Q: The target is a Flavobacterium response regulator, or possibly one domain of it, with this sequence: MKTPFKQIMIIDDNPVDLYIGSRMIINNLFAEKVNECSSASEALQFLQNNQDDPEKLPQVIFVDIYMPEMSGFDFMDQYAMLPPSLKNHCRVYILSSSIDDTDIVRSQVDPNTGVFLVKPITKEFLDRIADGTY

The starting design is a 94-residue minibinder: MTEQEFLRYLRRIGYIVRNIDPEDQEPQLELVFEFLDRLLDGIDADSDEVRDAKRVYARLVDDDGPKPDVKEAIEDLLEAADEDFRRRRRRRRR

Folding the sequences together gives this model.
Amino acid sequence: MKTPFKQIMIIDDNPVDLYIGSRMIINNLFAEKVNECSSASEALQFLQNNQDDPEKLPQVIFVDIYMPEMSGFDFMDQYAMLPPSLKNHCRVYILSSSIDDTDIVRSQVDPNTGVFLVKPITKEFLDRIADGTY
Amino acid sequence: MTEQEFLRYLRRIGYIVRNIDPEDQEPQLELVFEFLDRLLDGIDADSDEVRDAKRVYARLVDDDGPKPDVKEAIEDLLEAADEDFRRRRRRRRR
């Protein structure tokens, strides 16, 4: 089975959104594997532990904005400090529940490290990432 | 999982179903039902509200009965389990 990506990561504290997003990714043949992280801390630990092993690193990261303890904004701040070799391997998409959140995210996000999009993750959304539009 | 966690997830499902893209509806609804099965199997609480929600869900997935509109069925689950939802639904219907 051929997919545009081998491994992606979803970061969201809500198991409903994690499940639906993960299954949409697999069922639409977007990636071979999905690494589900229920917190930004879990995700950062994984990235740090595997920064020297490109085969374990995700090629795409979806991160929710509003999470307890460490927000998607906090994640991006920590992600920015990771080695460039890791960041060159990954693209980050910041997920928002509404259009108003996208305006706020745009004002705070480094244009080289993230693109923000509105939930839910859909087939059209995944197709646009895969063809380079997003 | 606690009753508060259960209600949080059920409310999120309600939001998703109310805002689902009609053009991509069927795949997302399938996943919603898969997750609902997991929620109802995983709830630790045994309140009247949880038991009522399980009864509503059992009717919803009954192979022998007519299949209701999914959005209405999720609203019935929320009404069984969530007092705040019941109050808002009654206001809209008056």
């Amino acid at each position: 089975m051929k997919t545009p990506f081998k491994q992606i990561m979803i970061i969201d504290d809500n198991p409903v959104d994690l499940y639906i997003g993960s299954r949409m990714i697999i069922n639409n043949l977007f990636a071979e594997k999905v690494n589900e992280c229920s917190s930004a801390s879990e995700a950062l630990q994984f990235l740090q532990n595997n920064q020297d092993d490109p085969e374990k690193l995700p090629q795409v990261i979806f991160v929710d904005i509003y999470m307890p303890e460490m927000s998607g904004f906090d994640f991006m701040d920590q992600y920015a400090m990771l080695p460039p070799s890791l960041k060159n391997h990954c693209r980050v998409y910041i997920l928002s529940s509404s259009i108003d959140d996208t305006d706020i995210v745009r004002s705070q996000v480094d244009p080289n490290t993230g693109v923000f999009l509105v939930k839910p993750i859909t087939k059209e959304f995944l197709d646009r990432i895969a063809d380079g539009t997003y | 999982m606690t009753e508060q966690e259960f209600l949080r997830y059920l409310r999120r499902i309600g939001y998703i179903v109310r805002n689902i893209d009609p053009e991509d509806q069927e795949p997302q609804l399938e996943l919603v039902f898969e997750f609902l099965d997991r929620l109802l199997d995983g709830i630790d609480a045994d309140s009247d509200e949880v038991r009522d929600a399980k009864r509503v869900y059992a009717r919803l997935v009954d192979d022998d009965g007519p299949k209701p509109d999914v959005k209405e069925a999720i609203e019935d689950l929320l009404e069984a389990a969530d007092e705040d939802f019941r109050r808002r639904r009654r206001r809209r219907r008056r």

Where does it sit?

A: Its first two helices lie against a largely nonpolar helical patch formed by target P15, V16, Y19, I20 and M24, with target D17 and K119 adding charge nearby. All structures and outcomes here are computational predictions, judged at the interface, and none is measured. Each variant is compared with the reference, the best design up to that point.

Q: What does R12->Y/F35->Y/R38->M do to the binder?

A: It ranks worse, with no reliable placement on the target. In the reference, R12 on the first helix forms a salt bridge with target D17, which tyrosine cannot do. On the second helix, F35 lies against target P15, V16 and Y19, where a hydroxyl may be unwelcome, and R38 rests on target Y19. Any of the replacements could be responsible.

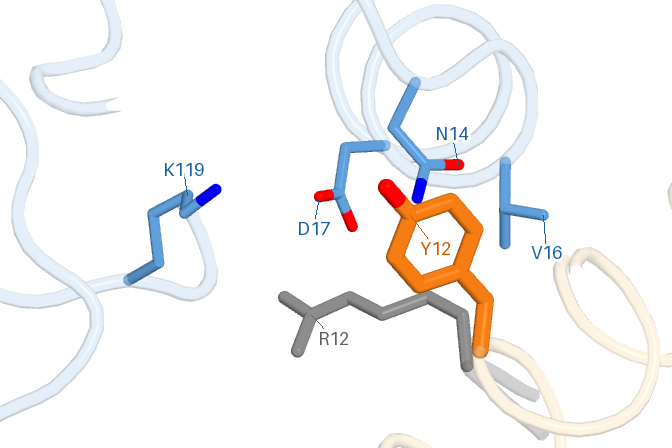
R12->Y overlaid on the reference pose near target N14, V16, D17 and K119, with the old side chain gray, the new one orange and target residues blue. These views use one predicted model apiece and draw its polar contacts as dashes; the text goes by what most predictions agree on, which may be fewer bonds.

Q: And P27->I, in the second helix?

A: This is predicted to boost binding. Proline only grazes target M24, whereas isoleucine packs against target M24 and N27. The larger nonpolar side chain probably covers this edge better, and removing proline may also steady the helix. The variant becomes the reference.

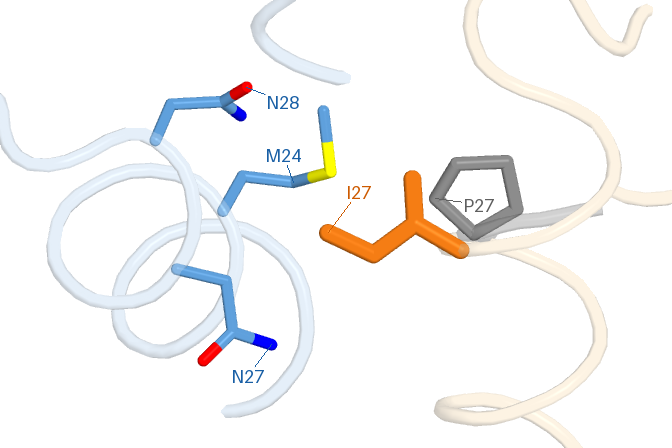
P27->I beside target M24, N27 and N28.

Q: How does R8->Y/R12->H/L31->V fare?

A: Far worse in the ranking, and its position is uncertain. Binder R8 hardly reaches the target, but histidine at 12 is shorter than arginine and mostly uncharged, a poor substitute opposite target D17. Valine at 31 replaces a leucine touching target Y19, R23 and M24, and is less suited to a helix. Their effects cannot be separated.

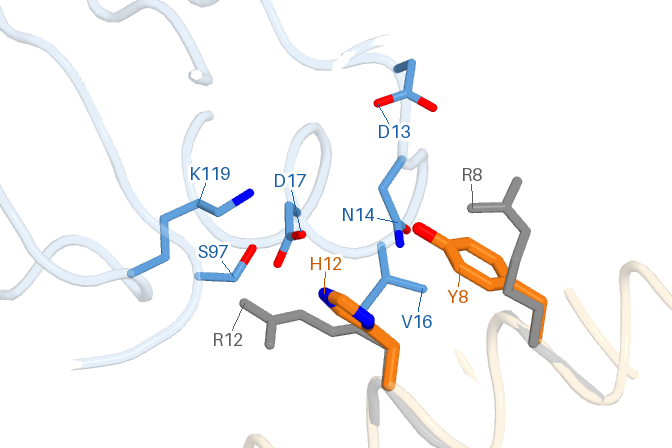
R12->H and R8->Y overlaid on the reference pose near target D13, N14, D17 and K119.

Q: What about R8->Y/I16->W/E34->L?

A: It is predicted to diminish binding sharply, leaving no trustworthy pose. Binder I16, on the first helix, only brushes target V16, D17, I20 and P120, but tryptophan may be too bulky there. Leucine at 34 also cannot keep glutamate's hydrogen bond to target Y19.

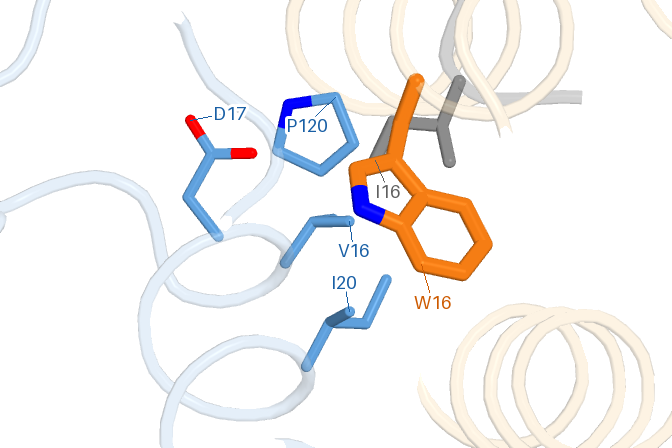
I16->W among target V16, D17, I20 and P120.

Q: And R8->I/D21->E/E34->A?

A: This ranks much worse, without a dependable pose. Alanine cannot hydrogen-bond to target Y19, and glutamate in the binder's loop keeps a negative charge near target E124. Both variants that replace E34 fare badly, but both replace R8 too, so the hydrogen bond is only a suspect.

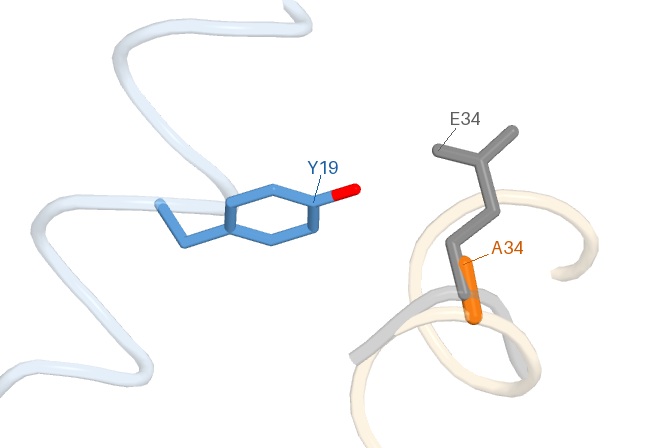
E34->A beside target Y19.

Q: What happens with Y15->H/L31->N/F35->L?

A: Predicted binding falls steeply, and the model cannot place the binder with confidence. Binder Y15 only skims target S97 and S98, while L31 and F35 cover the nonpolar patch. A polar asparagine on that patch is a plausible cause, though it is not tested alone.

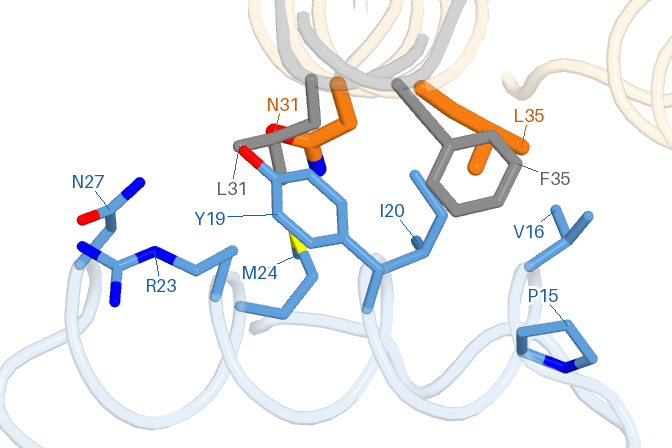
L31->N and F35->L overlaid on the reference pose near target V16, Y19, I20, R23 and M24.

Q: And Y9->K/E23->K/Q28->D?

A: The variant ranks far worse and has no convincing pose. Binder Y9 normally covers target P15 and V16, and Q28 meets target M24 and P120. Putting charges on these nonpolar surfaces may outweigh any benefit of lysine at 23 near target E124.

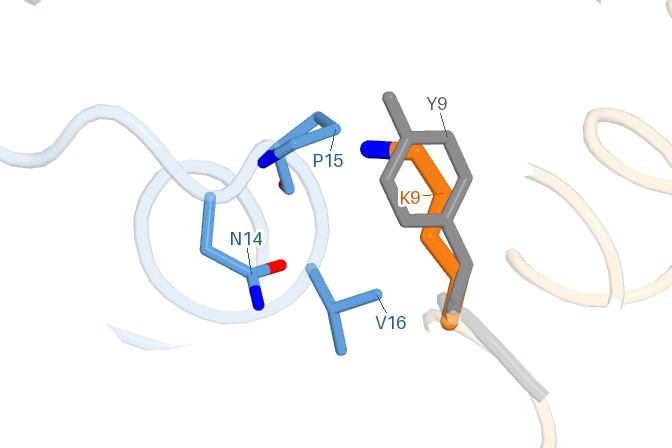
Y9->K overlaid on the reference pose near target N14, P15 and V16.

Q: What does L31->A do alone?

A: It ranks better and becomes the reference. Alanine keeps contact with target Y19 and R23 and trades target M24 for I20. Binder D21 and E23 also no longer lie close to the like-charged target E124. A small, helix-friendly side chain may let the helix settle more comfortably, which valine and asparagine might not allow.

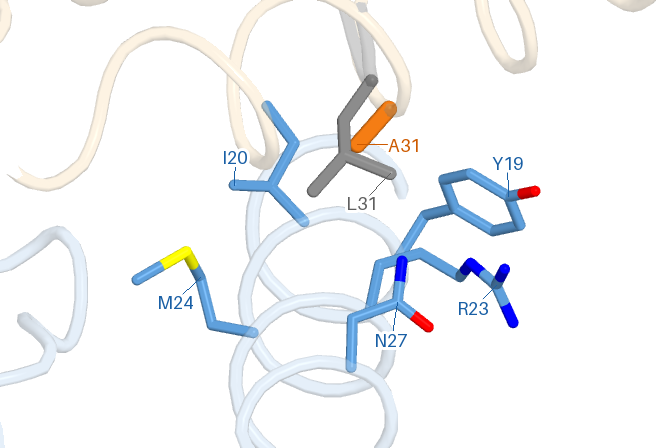
L31->A near target Y19, I20, R23, M24 and N27.

Q: How about V17->A/Q28->F/F35->L?

A: Binding is predicted to get a boost, and these replacements are carried forward. Phenylalanine at 28 reaches target I20 as well as M24, a good nonpolar match. Leucine at 35 keeps target V16 and Y19 and exchanges P15 for I20. Binder position 17 makes no lasting contact either way. No single replacement earns the credit, but F35->L, seen earlier in a poor variant, is evidently acceptable in this setting.

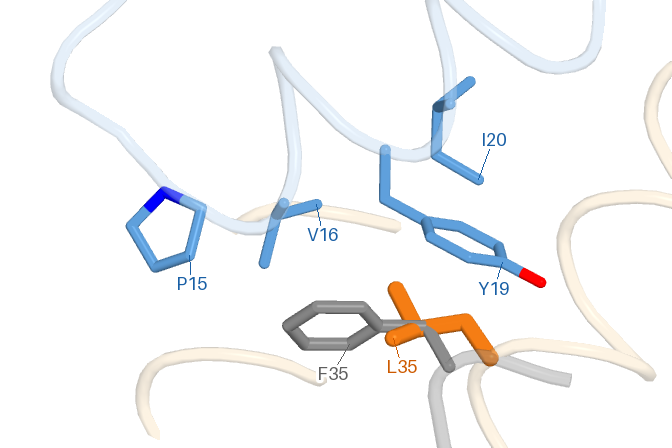
F35->L near target P15, V16, Y19 and I20.

Q: And R38->Q?

A: The ranking is about the same, so R38 stays. Glutamine still lies against target Y19 and adds a hydrogen bond to it, suggesting that the positive charge is dispensable here.

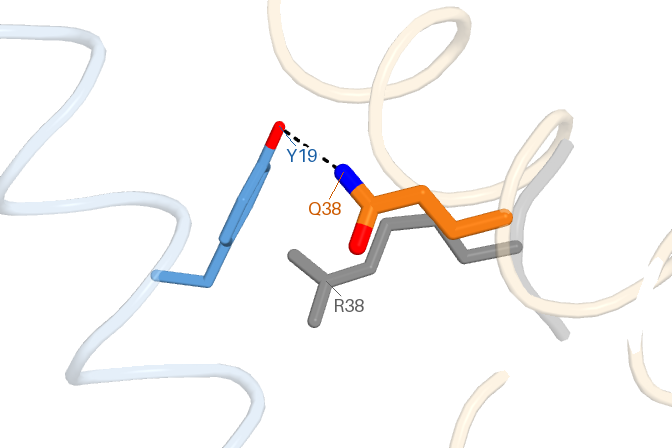
R38->Q beside target Y19.

Q: What comes of E3->D/E23->R/L35->A?

A: It is predicted to diminish binding greatly. Arginine at 23 gains a salt bridge with target E124, and binder position 3 stays clear of the target. However, alanine at 35 scarcely reaches target Y19, where leucine covers target V16, Y19 and I20. That lost central packing is the likeliest cause.

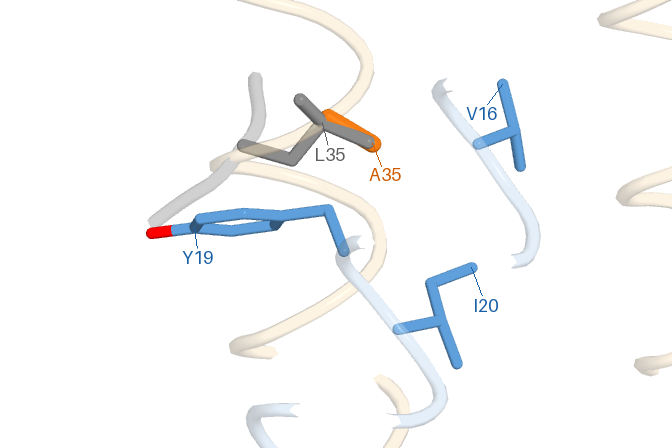
L35->A near target V16, Y19 and I20.

Q: And E30->D?

A: Predicted binding is essentially unchanged, and the reference stands. This second-helix glutamate only grazes target N27, so little is lost when the shorter aspartate makes no lasting contact.

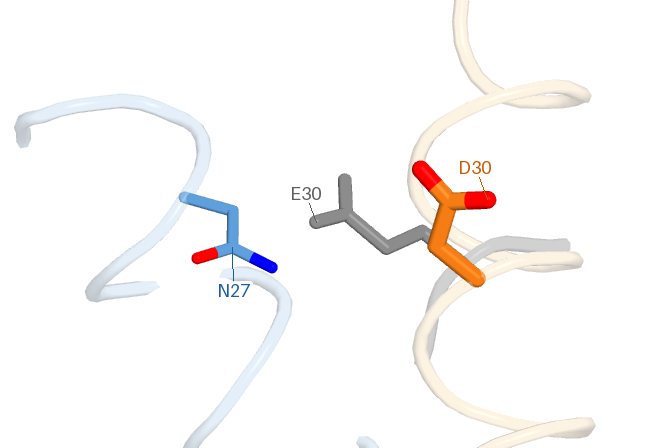
E30->D near target N27.

Q: What about I16->Y/V32->A/L39->F?

A: It ranks better and takes over as the reference. Isoleucine at 16 packs only against target P120, while tyrosine also covers target V16, D17 and I20 and hydrogen-bonds to D17. Its ring and hydroxyl seem suited to this mixed surface. Phenylalanine at 39 newly reaches target V16, and alanine at 32 gives up a faint touch on target I20. Binder R12 also gains a hydrogen bond to the backbone of target S97. The improvement belongs to the set.

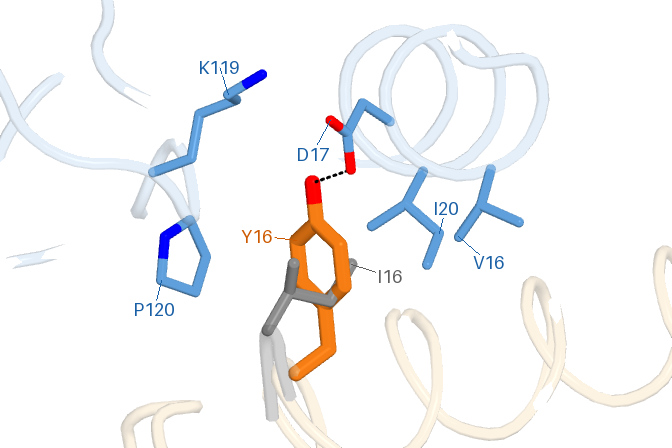
I16->Y among target V16, D17, I20, K119 and P120.

Q: And I13->V, in the first helix?

A: That is predicted to diminish binding, so I13 remains. Valine still touches target V16, but binder R12 loses its hydrogen bond to the target S97 backbone, and binder Y15 no longer packs against target S98. Isoleucine's extra carbon may help position its neighbours.

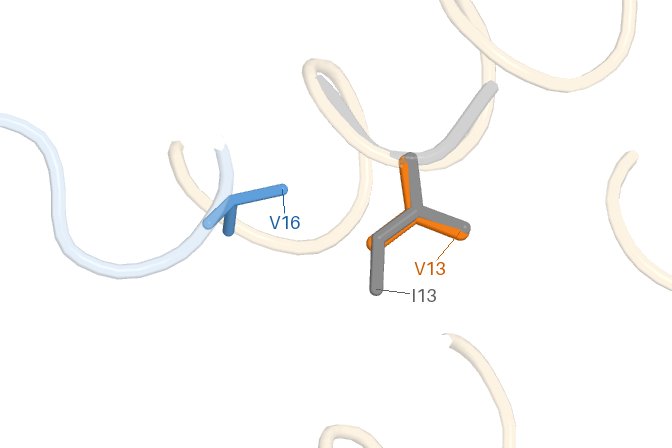
I13->V beside target V16.

Q: How does Y15->W/N19->R/K54->N compare?

A: It ranks about level and is not kept. Tyrosine at 15 touches target S98 and hydrogen-bonds to the target K119 backbone. Tryptophan instead packs against target S97, K119 and P120, perhaps an even trade. Binder position 19 meets target P120 with either side chain, and 54, on the third helix, has no stable contact.

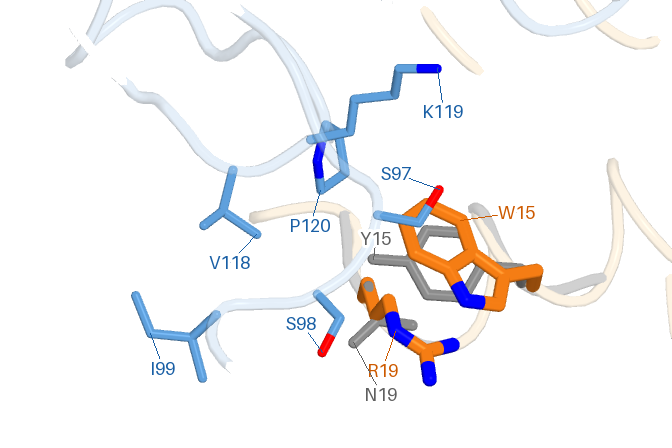
Y15->W and N19->R near target S97, S98, K119 and P120.

Q: And R12->A/Y16->H/I20->R?

A: This variant ranks worse. Alanine at 12 keeps only target V16, giving up the salt bridge to target D17 and the hydrogen bond to target S97. Histidine at 16 still hydrogen-bonds to target D17 but loses target V16. Arginine in the binder's loop adds contact with target M24 and a hydrogen bond to the target I121 backbone, and binder R8 pairs with target D13. Those gains apparently do not cover the losses.

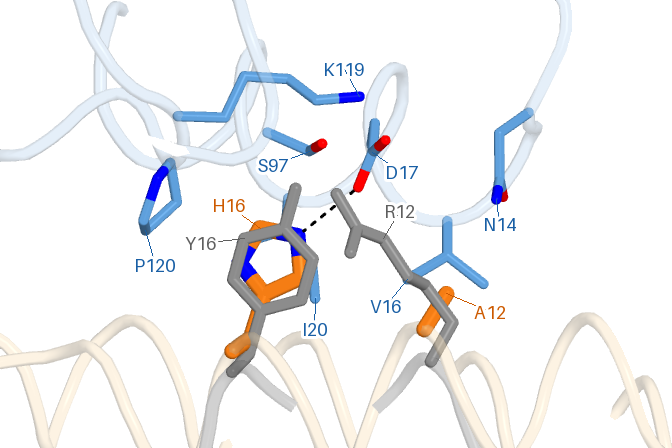
Y16->H and R12->A near target V16, D17, I20, S97 and P120.

Q: Which design is best overall?

A: The one carrying I16->Y/V17->A/P27->I/Q28->F/L31->A/V32->A/F35->L/L39->F. It ranks far better than the start, with a confidently predicted interface. Its sequence is: MTEQEFLRYLRRIGYYARNIDPEDQEIFLEAAFELLDRFLDGIDADSDEVRDAKRVYARLVDDDGPKPDVKEAIEDLLEAADEDFRRRRRRRRR

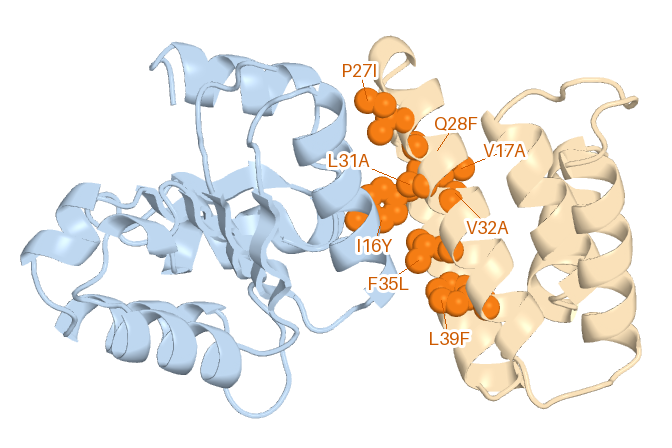
The final complex, with the target pale blue, the binder pale orange and side chains that differ from the start as orange spheres.

Q: What does this target want from a binder?

A: The predictions favor nonpolar cover over target P15, V16, Y19, I20 and M24, supplied by binder Y9, I13, I27, F28, L35 and F39. Size matters by position: isoleucine beats valine at 13 and proline at 27, alanine beats leucine at 31, and 35 appears to need more bulk than alanine.

Around that patch they favor polar partners: arginine at 12 and tyrosine at 16 for target D17, and probably glutamate at 34 for target Y19. Binder positions 15, 30 and 38 tolerate the similar side chains tried in the later variants.

They argue against putting charged or small polar groups on the nonpolar patch, replacing R12, or giving up central packing for a salt bridge at the edge. Those cautions come from combined replacements, so they are less certain than the lessons at 13, 27 and 31.